User: The target is a xylose isomerase-like TIM barrel domain-containing protein from Coriobacteriales.

Target sequence: MRFLPTNQIWRYWSFERFLTDVASLDIRDVDLWLCNQHVNIDAHAVYNASEVARLVSRYGVRIRTLTPEQSNPKAYNIASSDSQVQRLTEGYYRQIVSLAARLGARRISVNAGWRLLDDDPSRAWDALCTMLRAICHMAAEEGIEVCVEPLSRTQYRLVMDADGLSRLLGEVNEKNLRATLDTGTIARNGDSLSAHLREVGERVGYVHLTNLDPHVFAHLGWGDSRGVLEPGAVLQELEAHGYEGDCALEMTASAYYDRPREVLARSIETLKGCER

Starting minibinder: GVSDEELARLAEMVRERSQALAREVFNEIRPEIPGMSGLQTMAKFNARFLKFILALKEELKARGVDSDQEEFLEQVAERAFFGEAFALLREYAR

Predicted starting complex, target first:
């Protein structure tokens, strides 16, 4: 397994500081999270695409995955039934696919969207399948894989468990569609990582390797004493199911903004310590 | 945590302070913008916001804000600050 840092806890640092920090840890492969502080993107363009491309090249950093900023603070929603939101969301993903191709990224990780509490669930599901097919078709033209992630039951009421994820993958049935599994979100939902790995099987394409504190709605890194997941146990579950792919070290806790390099280094050291 | 009414007041205060800070930063860096790239310009806004958000977290804890309320108010701060910053930069470019 390869551990990919994300720039999420660097969002209020310069993009160049993120690149400097990961390079100083001998890391050259990353997951790029598309916050506007680093990647100026909307439904119409990526306004700083050339500058982003030039900087990642200068530091010898490879972008393996693009992770779009979606439900917060951006309002794009792949499960929206609103035609205006659908048009904006499709445009946003067209820009993301174009940027991924430009940067040489082979993967886009996407959330499965959300519905309003009074939406017709089947209409929201149909909208999701339609949009996800469109994204997969755009991505396939560039040889890019799309990995869809189920979300927290408390925030997103559409694709929330292994059964819903397996159903979505089967109904959309696109050759380049796979799943992202977030270890922290699965645990927060009270679900089994092993059950997700079994149910999704060979269509597991990506992992967000995250810890959680049940009292904070955030993704923790590893070696944080607040984290309730045991890193060795999580890695063993992945290995027992034959997962050898990339793992994004997705972190969203605001306490990490102060010393993001040190937080990342601790997380990697903790995970590598469990491989021995 | 604080009441919903107090949370709404804090959100308004945070929004106003965040927008004001974005204007302050823009005015400070305006003479240098022609010589900076977009990422260099954003680095200036980012550095100032980081100082602000770290101080805001301590202030909110002292007022009895809980973890979920703190996260909400930080999102208010971010949206207000960077929303104002991008609006100022768009007007500048015209």
């Amino acid at each position: 397994m390869r551990f990919l840092p994300t720039n999420q806890i660097w969002r209020y640092w310069s993009f160049e500081r993120f690149l400097t920090d990961v390079a100083s840890l001998d890391i050259r492969d990353v997951d790029l999270w598309l916050c506007n502080q680093h990647v100026n993107i909307d439904a119409h363009a990526v306004y700083n695409a050339s500058e982003v491309a030039r900087l990642v090249s200068r530091y010898g950093v490879r972008i393996r995955t693009l992770t779009p900023e979606q439900s917060n603070p951006k309002a794009y929603n792949i499960a929206s039934s609103d035609s205006q939101v659908q048009r904006l969301t499709e445009g946003y993903y067209r820009q993301i696919v174009s940027l991924a191709a430009r940067l040489g990224a082979r993967r886009i990780s996407v959330n499965a969207g959300w519905r309003l509490l009074d939406d017709d669930p089947s209409r929201a599901w149909d909208a999701l399948c339609t949009m996800l097919r469109a994204i997969c078709h755009m991505a396939a033209e560039e040889g890019i894989e799309v990995c869809v992630e189920p979300l927290s039951r408390t925030q997103y009421r559409l694709v929330m468990d292994a059964d819903g994820l397996s159903r979505l993958l089967g109904e959309v049935n696109e050759k380049n569609l796979r799943a992202t599994l977030d270890t922290g979100t699965i645990a927060r939902n009270g679900d089994s990582l092993s059950a997700h790995l079994r149910e999704v099987g060979e269509r597991v394409g990506y992992v967000h390797l995250t810890n959680l504190d049940p009292h904070v709605f955030a993704h923790l890194g590893w070696g944080d004493s607040r984290g309730v997941l045991e890193p060795g146990a999580v890695l063993q579950e992945l290995e027992a199911h034959g997962y050898e792919g990339d793992c994004a070290l997705e972190m969203t806790a605001s306490a990490y903004y102060d010393r993001p390099r040190e937080v990342l280094a601790r997380s990697i050291e903790t995970l590598k310590g469990c491989e021995r | 945590g604080v009441s919903d009414e107090e949370l709404a007041r804090l959100a308004e205060m945070v929004r106003e302070r965040s927008q004001a800070l974005a204007r302050e930063v823009f005015n400070e860096i305006r003479p240098e913008i022609p010589g900076m790239s977009g990422l260099q310009t954003m680095a200036k806004f980012n550095a100032r916001f980081l100082k602000f958000i770290l101080a805001l977290k301590e202030e909110l804890k002292a007022r009895g804000v809980d973890s979920d309320q703190e996260e909400f108010l930080e999102q208010v701060a971010e949206r207000a600050f960077f929303g104002e910053a991008f609006a100022l930069l768009r007007e500048y470019a015209r």

Every structure and effect here is a computed prediction, with no lab measurement behind it.

Binder Leu39 rests against target Phe15, His38 and Glu51. Does L39K bring about stronger predicted binding than the starting design's?

Reply: No, predicted binding weakens sharply, and no reliable pose emerges. A charged lysine probably suits this partly aromatic patch poorly.

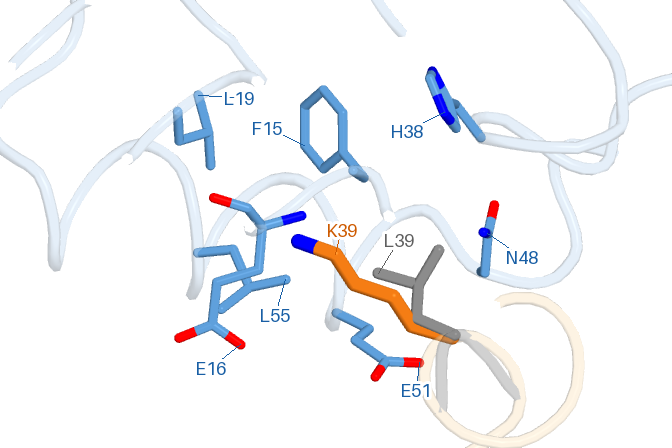
L39K overlaid on the earlier pose near target Phe15, His38 and Glu51, with the old side chain gray, the new one orange and target residues blue. In every panel, a dashed line is a polar contact in that particular model; the discussion ignores those that don't recur across predictions.

User: Binder Lys57 hydrogen-bonds to target Ser254's backbone, Glu71 grazes target Phe217, and Arg79 hydrogen-bonds to target Asn72. Can the K57Y, E71Y, R79G mutant out-bind the parent in the model?

Reply: No, it falls far short and cannot be placed with confidence. Losing those hydrogen bonds may matter, but no single substitution can be blamed.

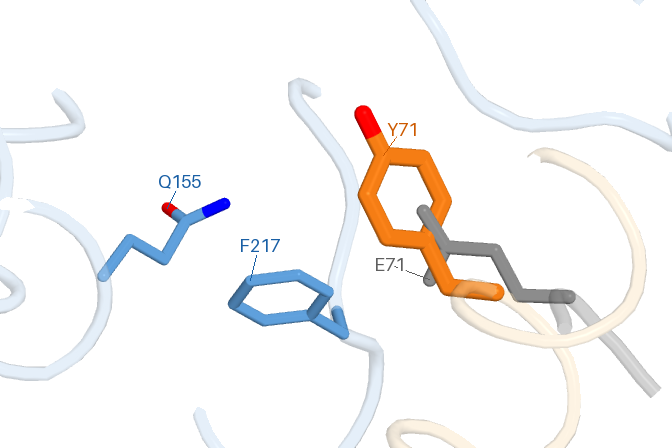
E71Y near target Gln155 and Phe217.

User: Binder Ser37 hydrogen-bonds to target Glu51, Asp68 brushes target Phe217, and Arg79 bonds to target Asn72. Do S37T, D68E and R79G together strengthen or weaken the predicted complex?

Reply: They strengthen it greatly, and this mutant becomes the parent. Thr37 keeps the hydrogen bond and also packs against Glu51, perhaps helped by its extra methyl. Glu68 and Gly79 make no lasting contact. Binder Asn46 gains packing with target Trp13, and binder Glu74 switches a hydrogen bond from target Ser254 to Tyr257. The three substitutions' contributions cannot be separated.

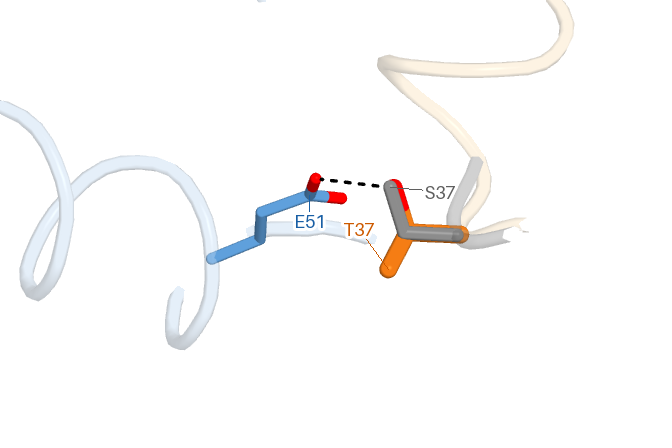
S37T beside target Glu51.

User: Binder Leu39 still meets target Phe15, His38 and Glu51. Would you expect L39Y to loosen the hold?

Reply: Yes, the predicted hold loosens greatly, leaving no dependable pose. Tyrosine may be too bulky for the space leucine fills.

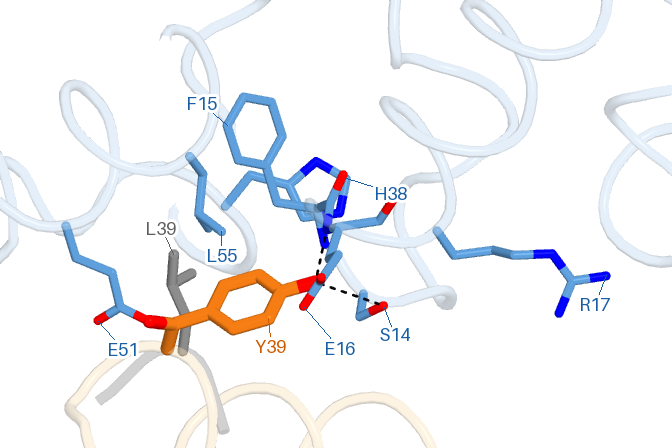
L39Y among target Phe15, His38, Glu51 and Leu55.

User: Binder Gly38 only just reaches target Glu51. Does G38H give stronger modelled binding than the parent's?

Reply: No, modelled binding is much weaker. The new histidine hydrogen-bonds to target Asn40 and the Asn36 backbone, and lies against Asn40 and Asn48. However, binder Asn46 loses its packing with target Trp13, and binder Glu74 lets go of target Tyr257. Making room for a side chain here may disturb more valuable contacts.

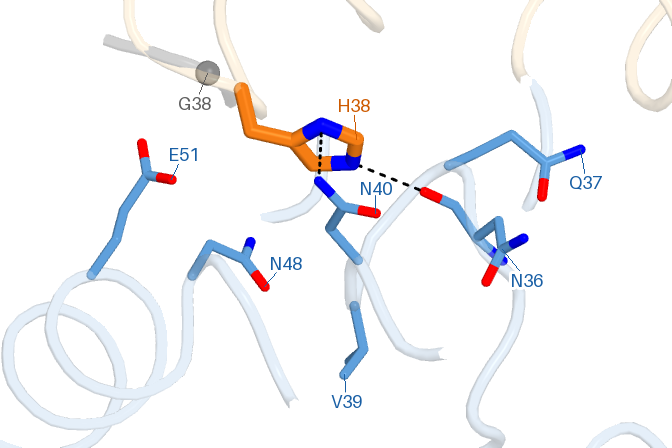
G38H near target Asn36, Asn40, Asn48 and Glu51.

User: Binder Phe49 leans on target Tyr12, Glu71 on target Phe217, and Glu74 hydrogen-bonds to target Tyr12 and Tyr257. Is the F49Y, E71D, E74S mutant predicted to out-bind the parent?

Reply: No, it does far worse, and its placement is uncertain. The shorter side chains at 71 and 74 might not reach their partners, though the added hydroxyl at 49 could also contribute.

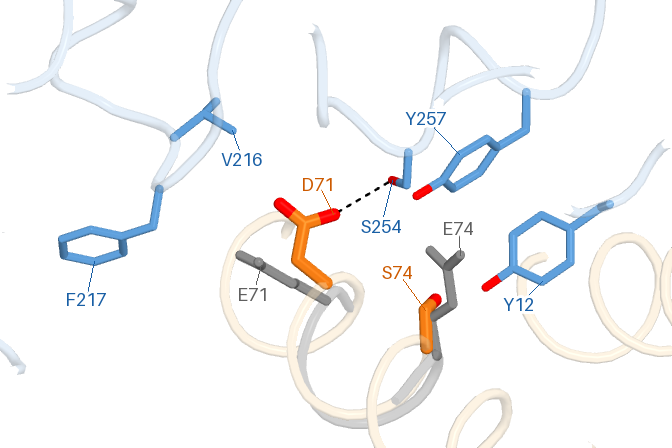
E74S and E71D with target Tyr12, Phe217 and Tyr257.

User: Besides making those hydrogen bonds, binder Glu74 packs against target Tyr257. Does E74W strengthen or weaken the computed complex?

Reply: It weakens it. Trp74 still bonds to target Tyr12 and touches Tyr12, Ser254 and Tyr257, but the hydrogen bond to Tyr257 goes. So do those from binder Lys57 to target Ser254 and binder Glu78 to target Gln37. Extra bulk apparently cannot make up for this polar network.

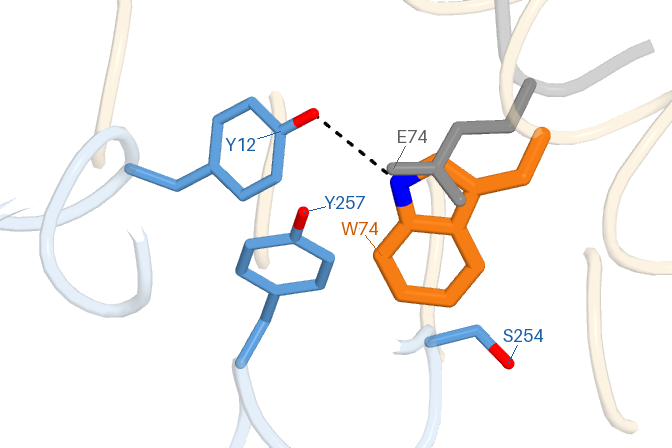
E74W among target Tyr12, Ser254 and Tyr257.

User: Binder Glu71 lies against target Phe217. Would you expect E71Y alone to loosen the hold?

Reply: No, the predicted hold tightens, and E71Y is carried forward. Tyr71 also lies against Phe217, where an aromatic ring is probably a better partner than a carboxylate. Binder Ile53 now meets target Tyr12, while new hydrogen bonds join binder Gly38's backbone to target Glu51 and binder Ser67 to Phe217's backbone. Both E71Y and R79G have now appeared in improved mutants, which casts suspicion on K57Y in their earlier combination, although the backgrounds differ.

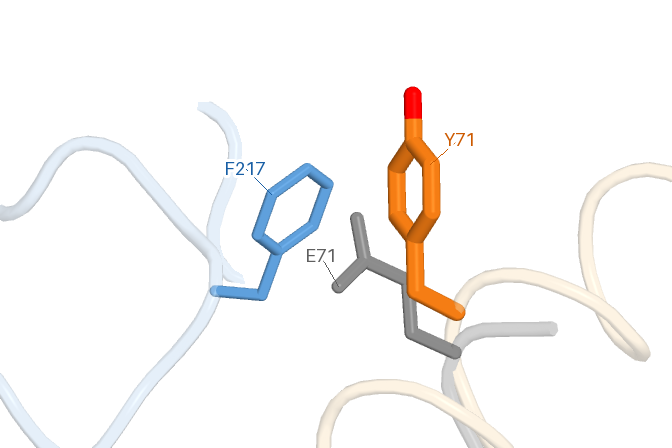
E71Y beside target Phe217.

User: Binder Ala43 and Glu70 skim target Ser14 and Ser254 respectively, and binder Phe86 rests on target Asn36. Do A43G, E70K and F86D together bring stronger predicted binding?

Reply: No, it becomes far weaker, without a convincing pose. Glycine may destabilize the helix, lysine reverses a charge, and aspartate removes an aromatic surface; any could be responsible.

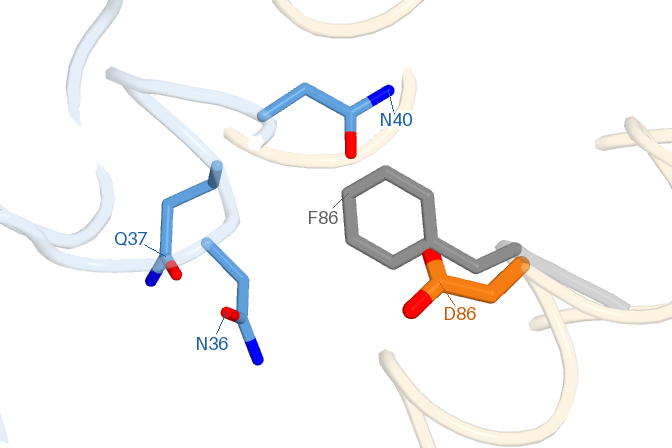
F86D overlaid on the earlier pose near target Asn36, Gln37 and Asn40.

User: Binder Ser67 hydrogen-bonds to target Phe217's backbone. Can the S67E mutant out-bind the parent in the prediction?

Reply: No, it falls short. Glu67 forms a salt bridge with target Arg226 and touches Val216, but the backbone bond disappears, as does binder Ile53's contact with target Tyr12. Serine's short-reach hydrogen bond seems worth more here than the charge pair.

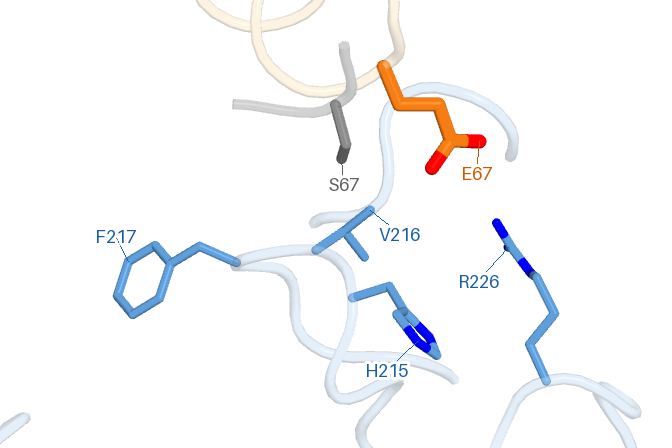
S67E near target Val216, Phe217 and Arg226.

User: Binder Asn46 nestles among target Tyr12, Trp13 and Gln37, hydrogen-bonding to Trp13's backbone. Does N46Y strengthen or weaken the modelled complex?

Reply: It weakens it severely, and no trustworthy arrangement remains. Tyrosine probably overfills the site and cannot reproduce the small amide's hydrogen bond.

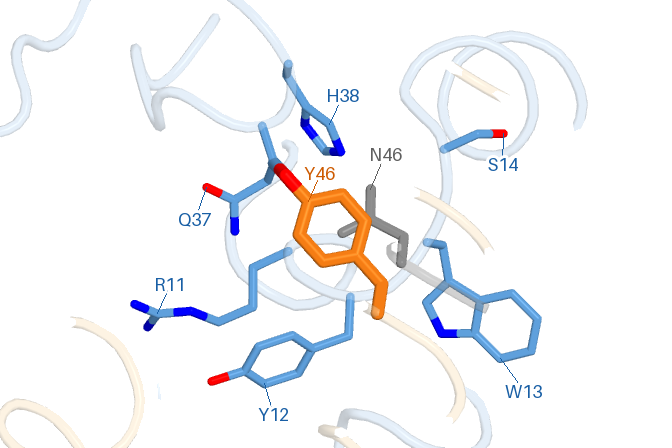
N46Y among target Tyr12, Trp13 and Gln37.

User: Would you expect L39D to loosen the hold, given binder Leu39's contacts with target Phe15, His38 and Glu51?

Reply: Yes, it loosens in the prediction. Asp39 touches target Ser14, Phe15 and Leu55 and hydrogen-bonds to the backbones of Phe15 and Glu16, but sits near Glu16's negative charge. Binder Thr37 loses its packing with Glu51, and Gly38 its bond. Since lysine and tyrosine also lose, a medium-sized nonpolar side chain seems to fit best.

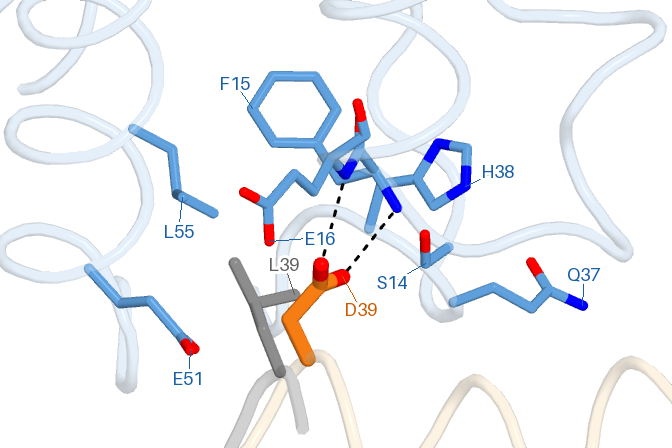
L39D near target Ser14, Phe15, Glu16 and Leu55.

User: Binder Leu50 sits against target Tyr12 and Trp13. Does L50A bring about stronger computed binding?

Reply: No, computed binding drops steeply. Ala50 reaches only Tyr12, and the binder shifts. Despite new contacts with target Pro73, Lys74 and Thr154, binder Leu39 leaves target Phe15 and binder Asn46 loses its bond to Trp13. Leucine's length likely helps seat the helix.

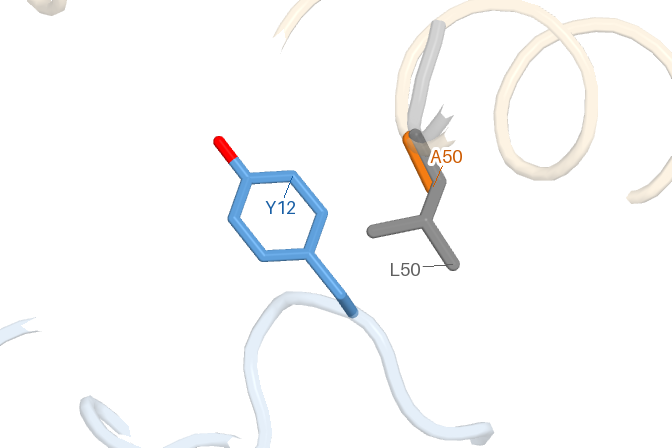
L50A beside target Tyr12, with the old binder overlaid on the new pose.

User: Binder Ala43 makes only glancing contact with target Ser14. Is the A43Q mutant expected to out-bind the parent?

Reply: No, it falls far short. Gln43 presses against Ser14, but binder Gly38 loses its backbone bond to target Glu51, and binder Asn46 its packing with target Trp13. The longer side chain may crowd a spot where the helix runs close to the target.

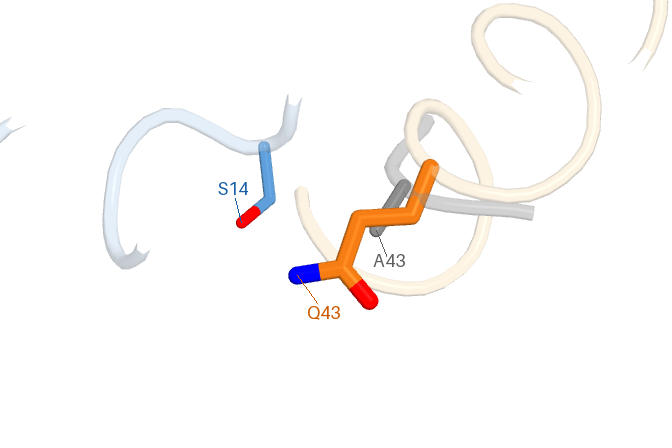
A43Q beside target Ser14.

User: L50F replaces the binder leucine that lies against target Tyr12 and Trp13. Does it strengthen or weaken the predicted complex?

Reply: It weakens it greatly. Phe50 keeps only Tyr12, and the binder moves, parting its Thr37 from target Glu51 and its Leu39 from target Phe15. With both smaller and larger residues losing, shape appears to matter as well as hydrophobicity.

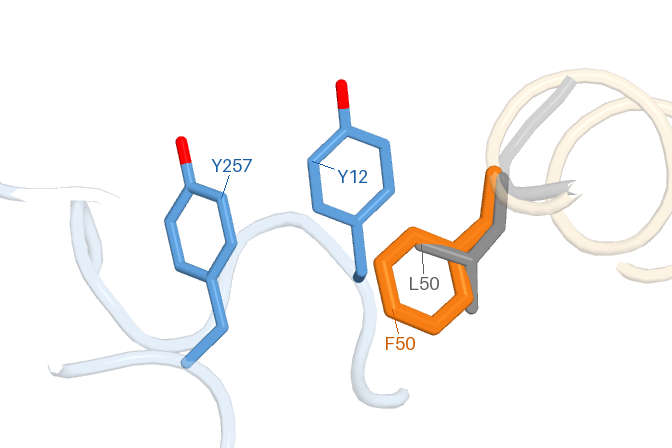
L50F near target Tyr12 and Tyr257, with the old binder overlaid on the new pose.

User: Binder Lys57 touches and hydrogen-bonds to target Ser254, while binder Gly79 and Tyr92 have no consistent partner on the target. Would you expect K57N, G79H and Y92H together to loosen the hold?

Reply: Yes, the predicted hold is far looser, and the pose is unreliable. Asparagine may be too short to reach Ser254, but the two histidines could also be responsible.

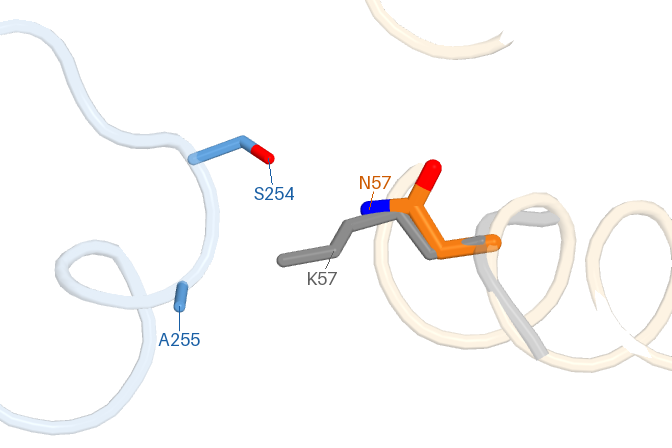
K57N overlaid on the earlier pose near target Ser254 and Ala255.

User: Binder Phe82 rests on target Tyr12 and Gln37. Does F82Y bring about stronger predicted binding than the parent's?

Reply: Yes, stronger binding is predicted, and F82Y is kept. Tyr82 meets the same two residues with no new hydrogen bond, so the contacts do not explain the gain.

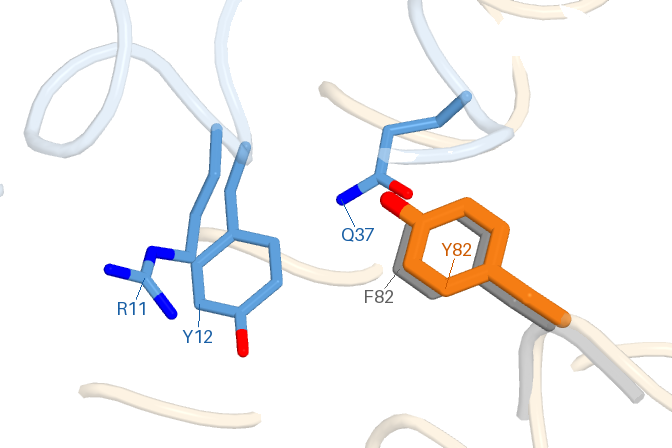
F82Y near target Arg11, Tyr12 and Gln37.

User: Which design is best overall?

Reply: This last mutant, which carries S37T, D68E, E71Y, R79G and F82Y. It is predicted to bind far better than the starting design, with a confidently modelled interface.

Final sequence: GVSDEELARLAEMVRERSQALAREVFNEIRPEIPGMTGLQTMAKFNARFLKFILALKEELKARGVDSEQEYFLEQVAEGAFYGEAFALLREYAR

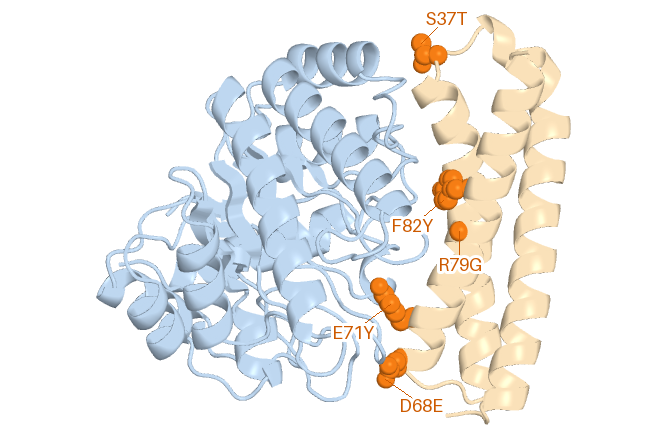
The whole final complex, with the target pale blue, the binder pale orange and the side chains that differ from the start as orange spheres.

User: What does this target want from a binder?

Reply: The predictions favor two helices gathered around target Tyr12, Trp13 and Gln37. On one, they favor leucines at binder positions 39 and 50, a small amide at 46 to bond with Trp13's backbone, and little bulk at 38 and 43. On the other, they favor serine at 67 and tyrosine at 71 against target Phe217, glutamate at 74 bridging target Tyr12 and Tyr257, and tyrosine at 82. Binder Thr37, Phe49, Lys57, Glu78 and Phe86 also make contacts, though none is tested alone.

The predictions argue against charge or a large ring at 39, shrinking or enlarging Leu50, and bulky residues at 38, 43, 46 or 74. New contacts, even a salt bridge, tend not to pay when they displace existing ones.